# Nanobody mutations against KWG Leptospira from Moraxella

Target sequence: MKKLLKPPVIAPALSSVSALACEKPQVTGYTSVDCLKDGLAKVKQNGKFGFIDNKGKVVIPVQYDNAWVFENGKALVQLNGEEFYIDETGKRLN

Starting nanobody, numbered sequentially: QVQLVESGGGLVQAGGSLRLSCAASGSISDFNLMGWYRQAPGKERELVAAISGRGVTDYADSVKGRFTISRDNAKNTVYLQMNSLKPEDTAVYYCNFKIFSFSGGSSEEYSYWGKGTPVTVSS

This is the structural model for those sequences.
């Protein structure tokens, strides 16, 4: 009695699909550089946060005490105890 | 570790209301951001509303004037009051909680997601 072998079912492994989610500008001189989000990467220098583009150009100078990454063209930042949203040029929205 | 527990989804007629809640357990930094995202079938997940620890809010244009985000800092709970619901609001709603965690002189950003709560708005 011969059993025909079924062709192997290539199930997608729980592989690192998210490994393509983090691209960073290649820069030096920052204590941290986050992944690009909406074309901007959050950076830290001298204990302050700012944002650079994918080529490492400073878009928003390091100045904030804390910052979240951009989402939908906005980022929540903290400066001197005040929290507010900025746009991708650094202009305060509220 | 932060764990998120969502509630309040379900089936509702157009024009109706629902209130979502999401409780976070664990220690939370002063600089945090709570929010709600939604994902309809075949669409990308989108921000619905966010609220900071100091009460600064942001809303998607599609929900302004109909949805209200609020939070109870003592309970580490975020709420989304959804009024005047439309069939276009049908989606799975996800709670999101972003915090910084300080360890050994460095800060790390963490983002936590709930499992999602389905909302269906029938015409």
């Amino acid at each position: 009695m011969k059993k025909l072998l079924k062709p192997p079912v290539i199930a997608p492994a729980l592989s690192s699909v998210s490994a393509l989610a983090c691209e960073k500008p290649q820069v030096t001189g920052y204590t941290s550089v986050d992944c690009l989000k909406d074309g901007l990467a959050k950076v830290k220098q001298n204990g302050k946060f700012g944002f650079i583009d994918n080529k490492g150009k400073v878009v928003i100078p390091v100045q904030y005490d804390n910052a979240w990454v951009f989402e939908n063209g906005k980022a929540l930042v903290q400066l001197n105890g005040e929290e507010f949203y900025i746009d991708e040029t650094g202009k305060r929205l509220n | 570790q932060v764990q998120l527990v969502e509630s309040g989804g379900g089936l509702v007629q157009a024009g109706g209301s629902l209130r979502l809640s999401c409780a976070a357990s664990g220690s939370i930094s002063d600089f945090n951001l709570m929010g709600w995202y939604r994902q309809a079938p075949g669409k990308e997940r989108e921000l619905v509303a966010a609220i900071s620890g100091r009460g600064v809010t942001d809303y998607a244009d599609s929900v302004k004037g109909r949805f209200t985000i609020s939070r109870d800092n003592a309970k580490n709970t975020v709420y989304l009051q959804m009024n005047s619901l439309k069939p276009e609001d049908t989606a799975v709603y996800y709670c999101n909680f972003k915090i910084f965690s300080f360890s050994g002189g460095s800060s790390e950003e963490y983002s936590y997601w709930g499992k999602g709560t389905p909302v269906t708005v029938s015409s």

All structures and binding outcomes here were computed, and none was measured.

## S52R and R54V

In the starting design, the first baseline, CDR2 residue S52 hydrogen-bonded to target E83. R54 formed a salt bridge with E83 and a hydrogen bond to the target's G81 backbone. The mutant was predicted to diminish binding sharply, and no reliable pose emerged. Crowding at 52 or the lost salt bridge could have been responsible.

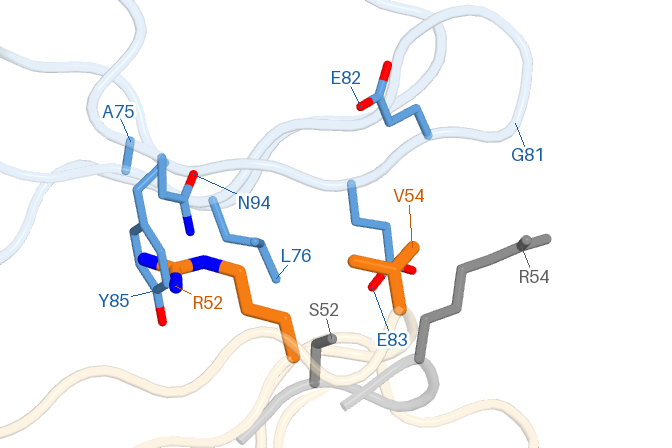
S52R and R54V overlaid on the baseline pose near target L76, G81 and E83, with old side chains gray, new ones orange and target residues blue. Dashes in these pictures mark polar contacts in a single prediction; the text counts only contacts that most of the models share.

## L33F, I99D and Y110R

L33 in CDR1 rested against target W68. In CDR3, I99 grazed W68 and Y110 made no lasting contact. The combination was expected to reduce affinity. Its placement was uncertain, though phenylalanine may have been too bulky beside the tryptophan.

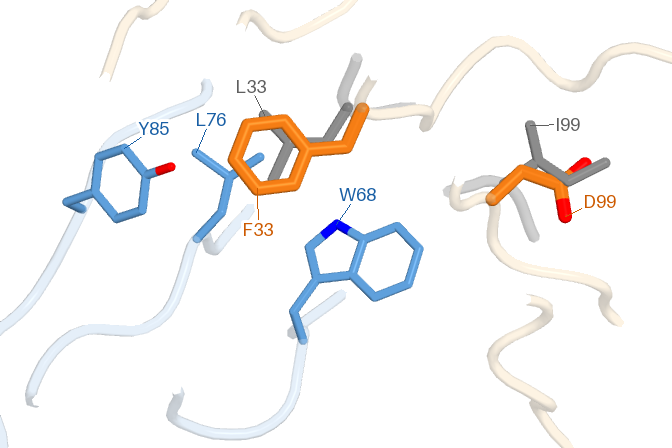
L33F and I99D with target W68, L76 and Y85.

## F100E and E109P

In CDR3, F100 lay against target N66 and W68. E109 touched W68 and paired with target K42, but sat near the like-charged target D34. This pair was predicted to boost binding and became the baseline. E100 hydrogen-bonded to N66, P109 kept the W68 contact, and binder S52 gained contact with target L76. Relieving repulsion and stiffening the loop with proline may have outweighed the lost salt bridge.

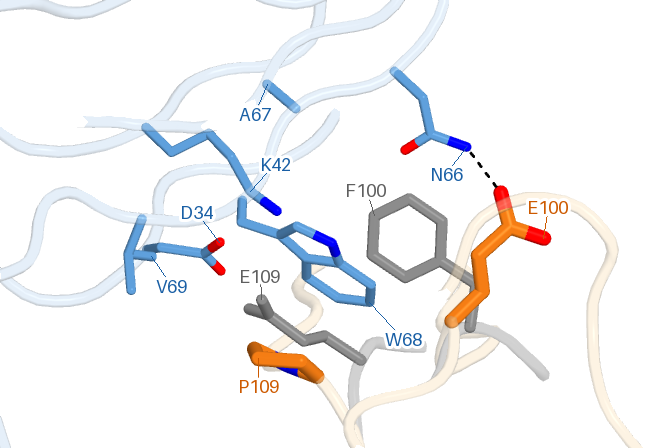
F100E and E109P with target D34, K42, N66 and W68.

## G53E and I99Q

G53 in CDR2 only brushed target E83, as I99 did target W68. The mutant was expected to reduce affinity and was dropped. Both new residues stayed peripheral, but S52 lost target L76 and the R54 backbone lost a hydrogen bond to E83. Replacing flexible glycine with an acid near E83 may have unsettled the loop.

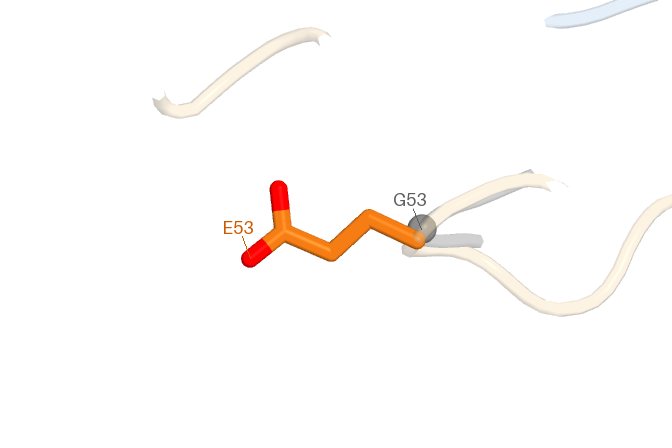
G53E, with no target residue close enough to draw.

## I99Q, F102E and E108S

Within CDR3, I99 skimmed target W68, F102 had no consistent partner, and E108 lightly touched target D34 and C35. Together, the mutations were predicted to diminish binding. S108 gained hydrogen bonds to D34 and no contact was clearly lost, leaving the decline unexplained.

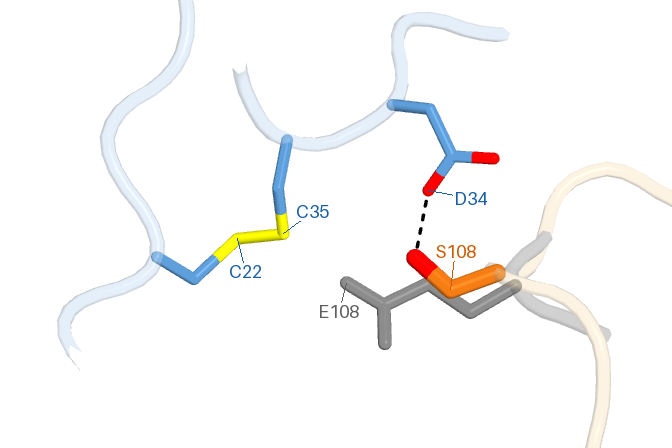
E108S with target C22, D34 and C35.

## S107G and P109T

S107 in CDR3 brushed target S32 and D34, while P109 leaned on target W68. Affinity was expected to stay about the same, so the baseline stood. G107 remained marginal and T109 preserved the W68 contact, suggesting that proline was not essential there.

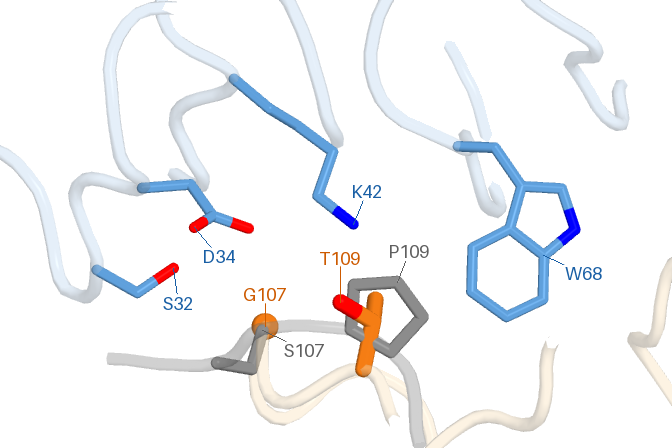
S107G and P109T with target S32, D34, K42 and W68.

## F31R and S107K

F31 in CDR1 nestled among target N66, A67, W68, L76, V77, Q78 and E83, whereas S107 lay at the interface's edge. These mutations were expected to reduce affinity greatly. The nanobody shifted, R31 only grazed N66 and W68, K107 found no partner, and R54 lost its salt bridge to E83. A long, charged side chain probably suited this partly hydrophobic patch poorly.

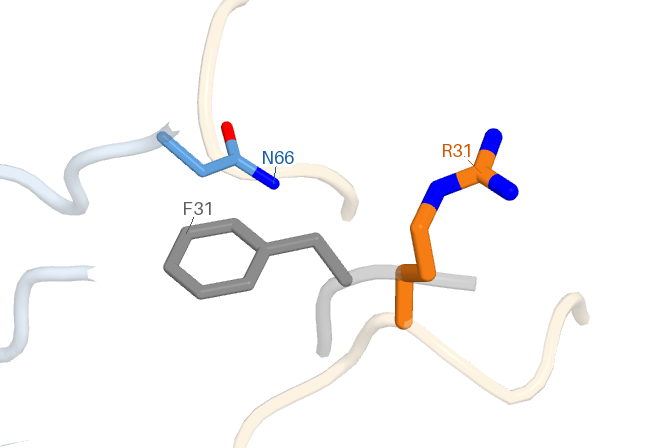
F31R near target N66, with the baseline laid onto the new pose.

## S52Y and V56T

S52 touched target L76 and hydrogen-bonded to target E83. Its CDR2 neighbor V56 contacted both, plus target Y85. A steep loss of binding was predicted, with no dependable pose. Tyrosine may have overfilled the space at 52, while threonine made a hydrophobic contact more polar.

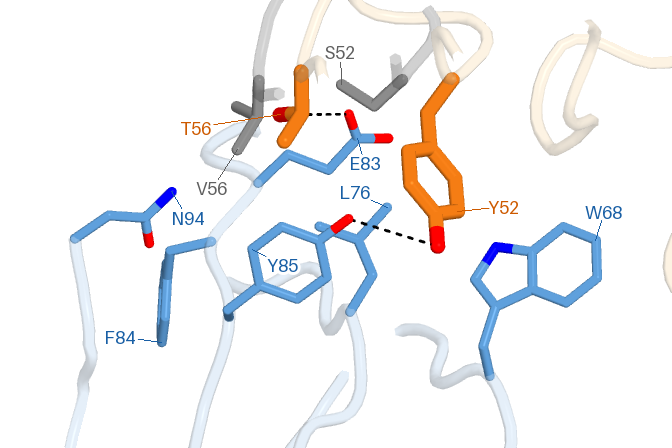
S52Y and V56T with target L76, E83 and Y85.

## F31T and I99F

F31 covered the target patch around W68 and L76, and I99 scarcely reached W68. The pair was expected to reduce affinity. In a shifted pose, neither new residue held a contact, and CDR2 lost bonds to target E83. Threonine was probably too short to span the patch.

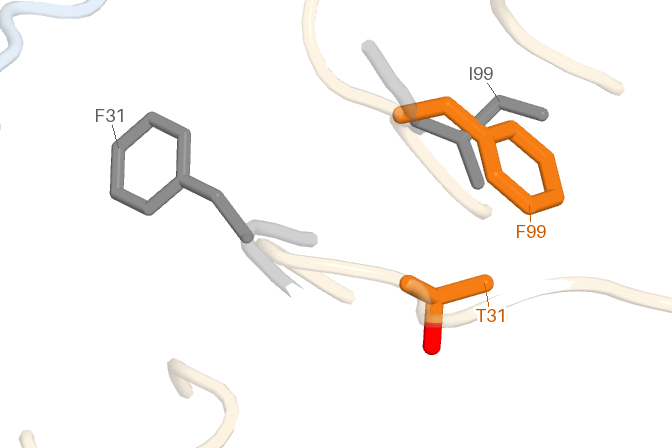
F31T and I99F, with the baseline laid onto the new pose and no target residue within drawing range.

## L33M, G53N and K98M

L33 and CDR3 residue K98 both pressed against target W68, while G53 skirted target E83. The mutant was predicted to diminish binding severely. No trustworthy pose resulted, so the cause was unclear, although K98M removed a positive charge near the acidic target E71.

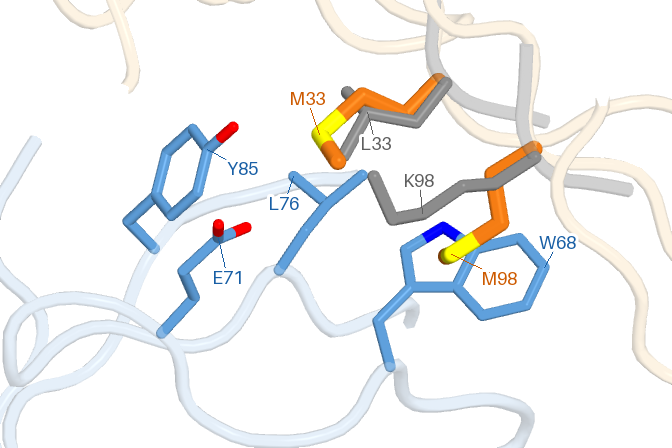
K98M and L33M overlaid on the baseline pose near target W68, E71 and L76.

## F31Q, E100Q and P109Y

F31 occupied its broad patch, E100 hydrogen-bonded to target N66, and P109 touched target W68. Binding was predicted to change little, and the baseline was retained. Q31 hydrogen-bonded to target N66 and Q78, and Q100 to target K42, N66 and the A67 backbone. Y109 lay against W68 and target V69. These gains apparently offset the loss of the phenylalanine's packing and of R54's bonds to target E83.

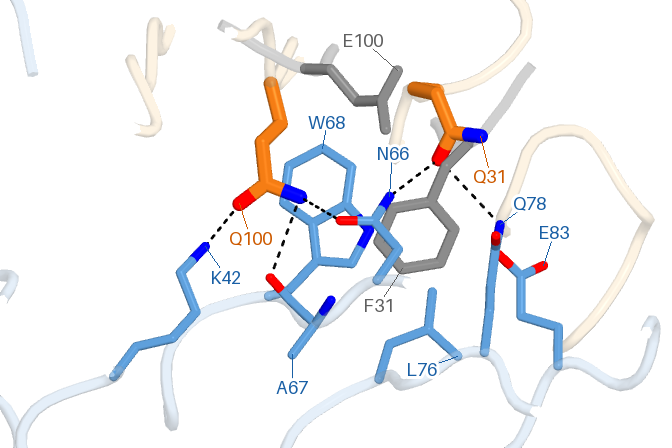
F31Q and E100Q with target K42, N66, A67, W68 and Q78.

## A50V, E100I and S106L

A50 in CDR2 grazed target Y85, E100 bonded to target N66, and S106 in CDR3 brushed target S32 and D34. A large reduction in affinity was expected. V50 stayed marginal, I100 met target W68 and L106 met D34, but the pose moved and F31 lost target N66, A67 and W68. The new hydrophobic contacts seemed to come at the expense of that anchor.

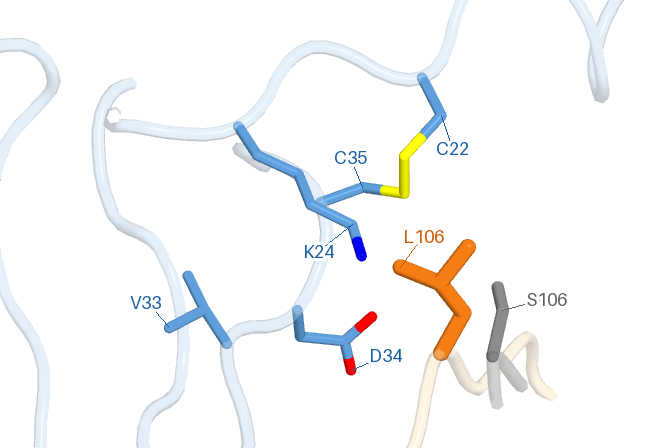
S106L near target V33, D34 and C35, with the baseline laid onto the new pose.

## D30S and S52R

D30 in CDR1 lightly touched target Q78 and E83, while S52 sat against target L76 and E83. This mutant was predicted to diminish binding drastically and could not be placed reliably. Arginine at 52 had now fared badly even with R54 intact, suggesting that its size outweighed any attraction to E83.

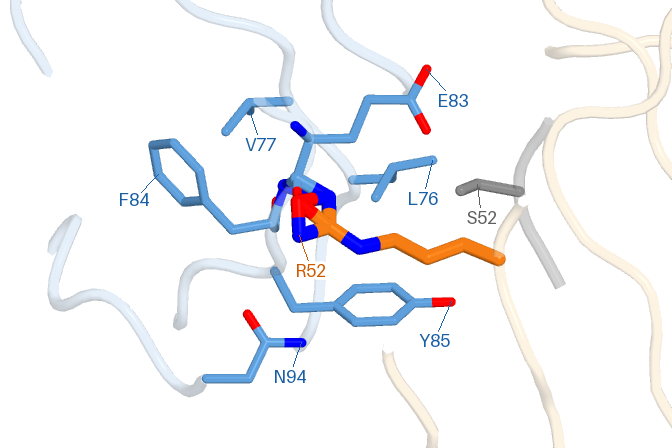
S52R with target L76, E83 and Y85.

## F31Y and I99V

F31 fitted against target W68, L76 and their neighbors, with I99 on the fringe of W68. Though conservative, the mutations were expected to reduce affinity. The pose changed, neither new residue kept a steady contact, and R54 lost its bonds to target E83. The site may have lacked room for a hydroxyl at the ring's tip.

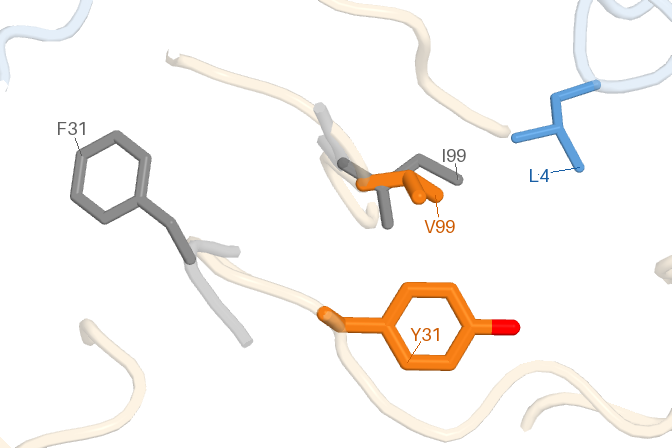
F31Y and I99V with target L4, the baseline laid onto the new pose.

## D58E and G105H

D58 in CDR2 formed a salt bridge with target K74 and touched target Y85. G105 in CDR3 skimmed target T31, S32 and V33. The changes were predicted to diminish binding. E58 kept the same partners and H105 had none, so contacts explained little, though losing glycine may have constrained the loop.

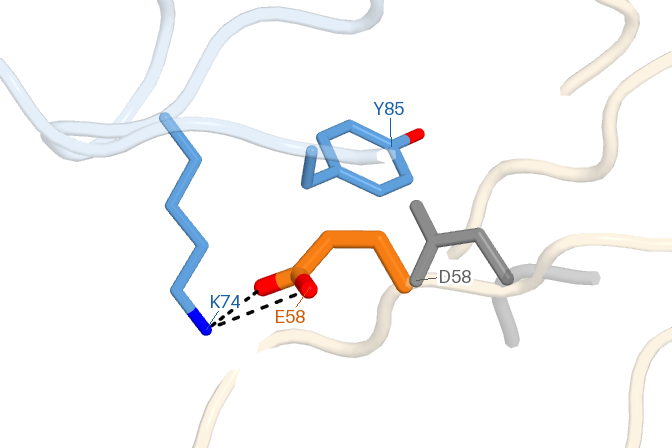
D58E with target K74 and Y85.

## F31W and L33D

Both F31 and L33 lay against target W68, with F31 also reaching target L76 and Q78. Affinity was expected to fall sharply, and no convincing pose was found. The larger ring may not have fitted, and aspartate put a charge where a hydrophobic contact had been.

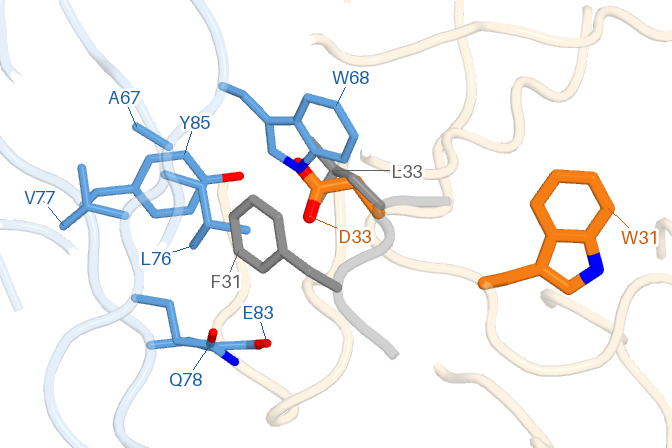
F31W and L33D overlaid on the baseline pose near target W68, L76 and Q78.

## L33T, S52V and I99Q

L33 contacted target W68, S52 touched target L76 and bonded to target E83, and I99 just reached W68. This mutant was expected to enhance affinity and became the baseline. T33 kept W68, V52 packed against L76 and E83, and Q99 stayed peripheral. As the pose shifted, framework Y37 lost target E71, but K98 formed a salt bridge with it. E100 paired with target K42 and met W68. Compact, branched residues at 33 and 52 may have allowed this seating, although no mutation was tested alone.

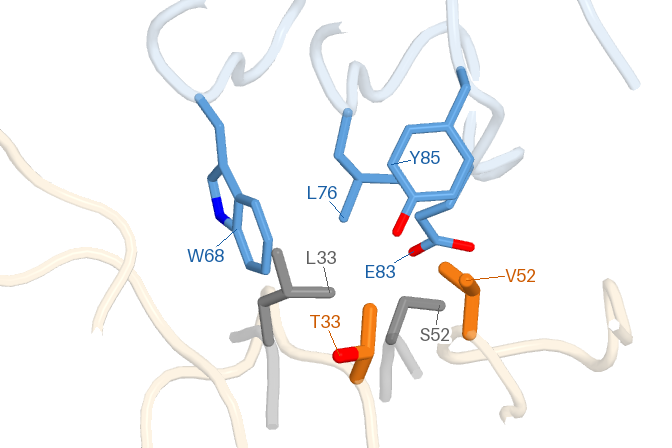
S52V and L33T with target W68, L76, E83 and Y85.

## E100R, S101R and P109E

E100 now contacted target K42, W68 and the V69 backbone, and P109 lay across target W68, V69 and E71. S101 had no stable partner. The mutations were predicted to diminish binding greatly and were discarded. The pose was unresolved, but repulsion was plausible, with R100 facing K42 and E109 facing E71.

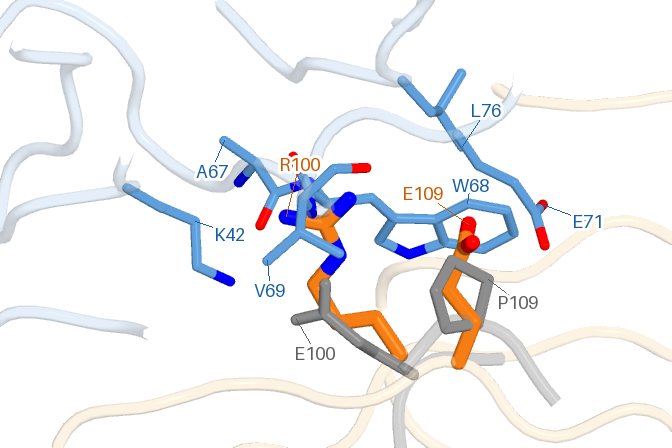
E100R and P109E overlaid on the baseline pose near target K42, W68, V69 and E71.

## What the predictions favored

The best design carried L33T, S52V, I99Q, F100E and E109P. It was expected to enhance affinity greatly over the start, with moderate confidence in the modelled interface.

Final sequence: QVQLVESGGGLVQAGGSLRLSCAASGSISDFNTMGWYRQAPGKERELVAAIVGRGVTDYADSVKGRFTISRDNAKNTVYLQMNSLKPEDTAVYYCNFKQESFSGGSSEPYSYWGKGTPVTVSS

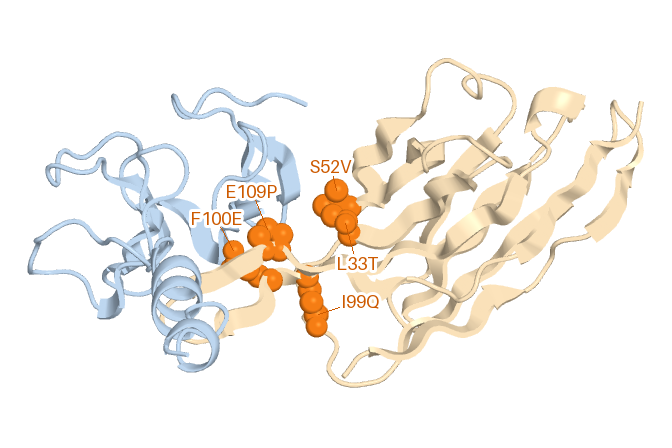
The final complex, with the target pale blue, the nanobody pale orange and mutated side chains as orange spheres.

The predictions favored surrounding target W68 with binder F31, T33, K98, E100 and P109. Phenylalanine suited position 31, where it also covered target L76. Glutamine there was tolerated only in a mutant that added contacts elsewhere. Small, uncharged side chains suited 33 and 52, while 109 accepted several neutral residues.

Around this core, complementary charges were favored, with binder K98 against target E71 and binder E100 against target K42. At the edges, binder S107 hydrogen-bonded to target D34 and binder V56 touched target N94.

Although every mutation came with others, the predictions argued against bulky residues at 52, large or charged replacements at 33, bigger rings, arginine or threonine at 31, and like charges facing target K42, D34 or E71.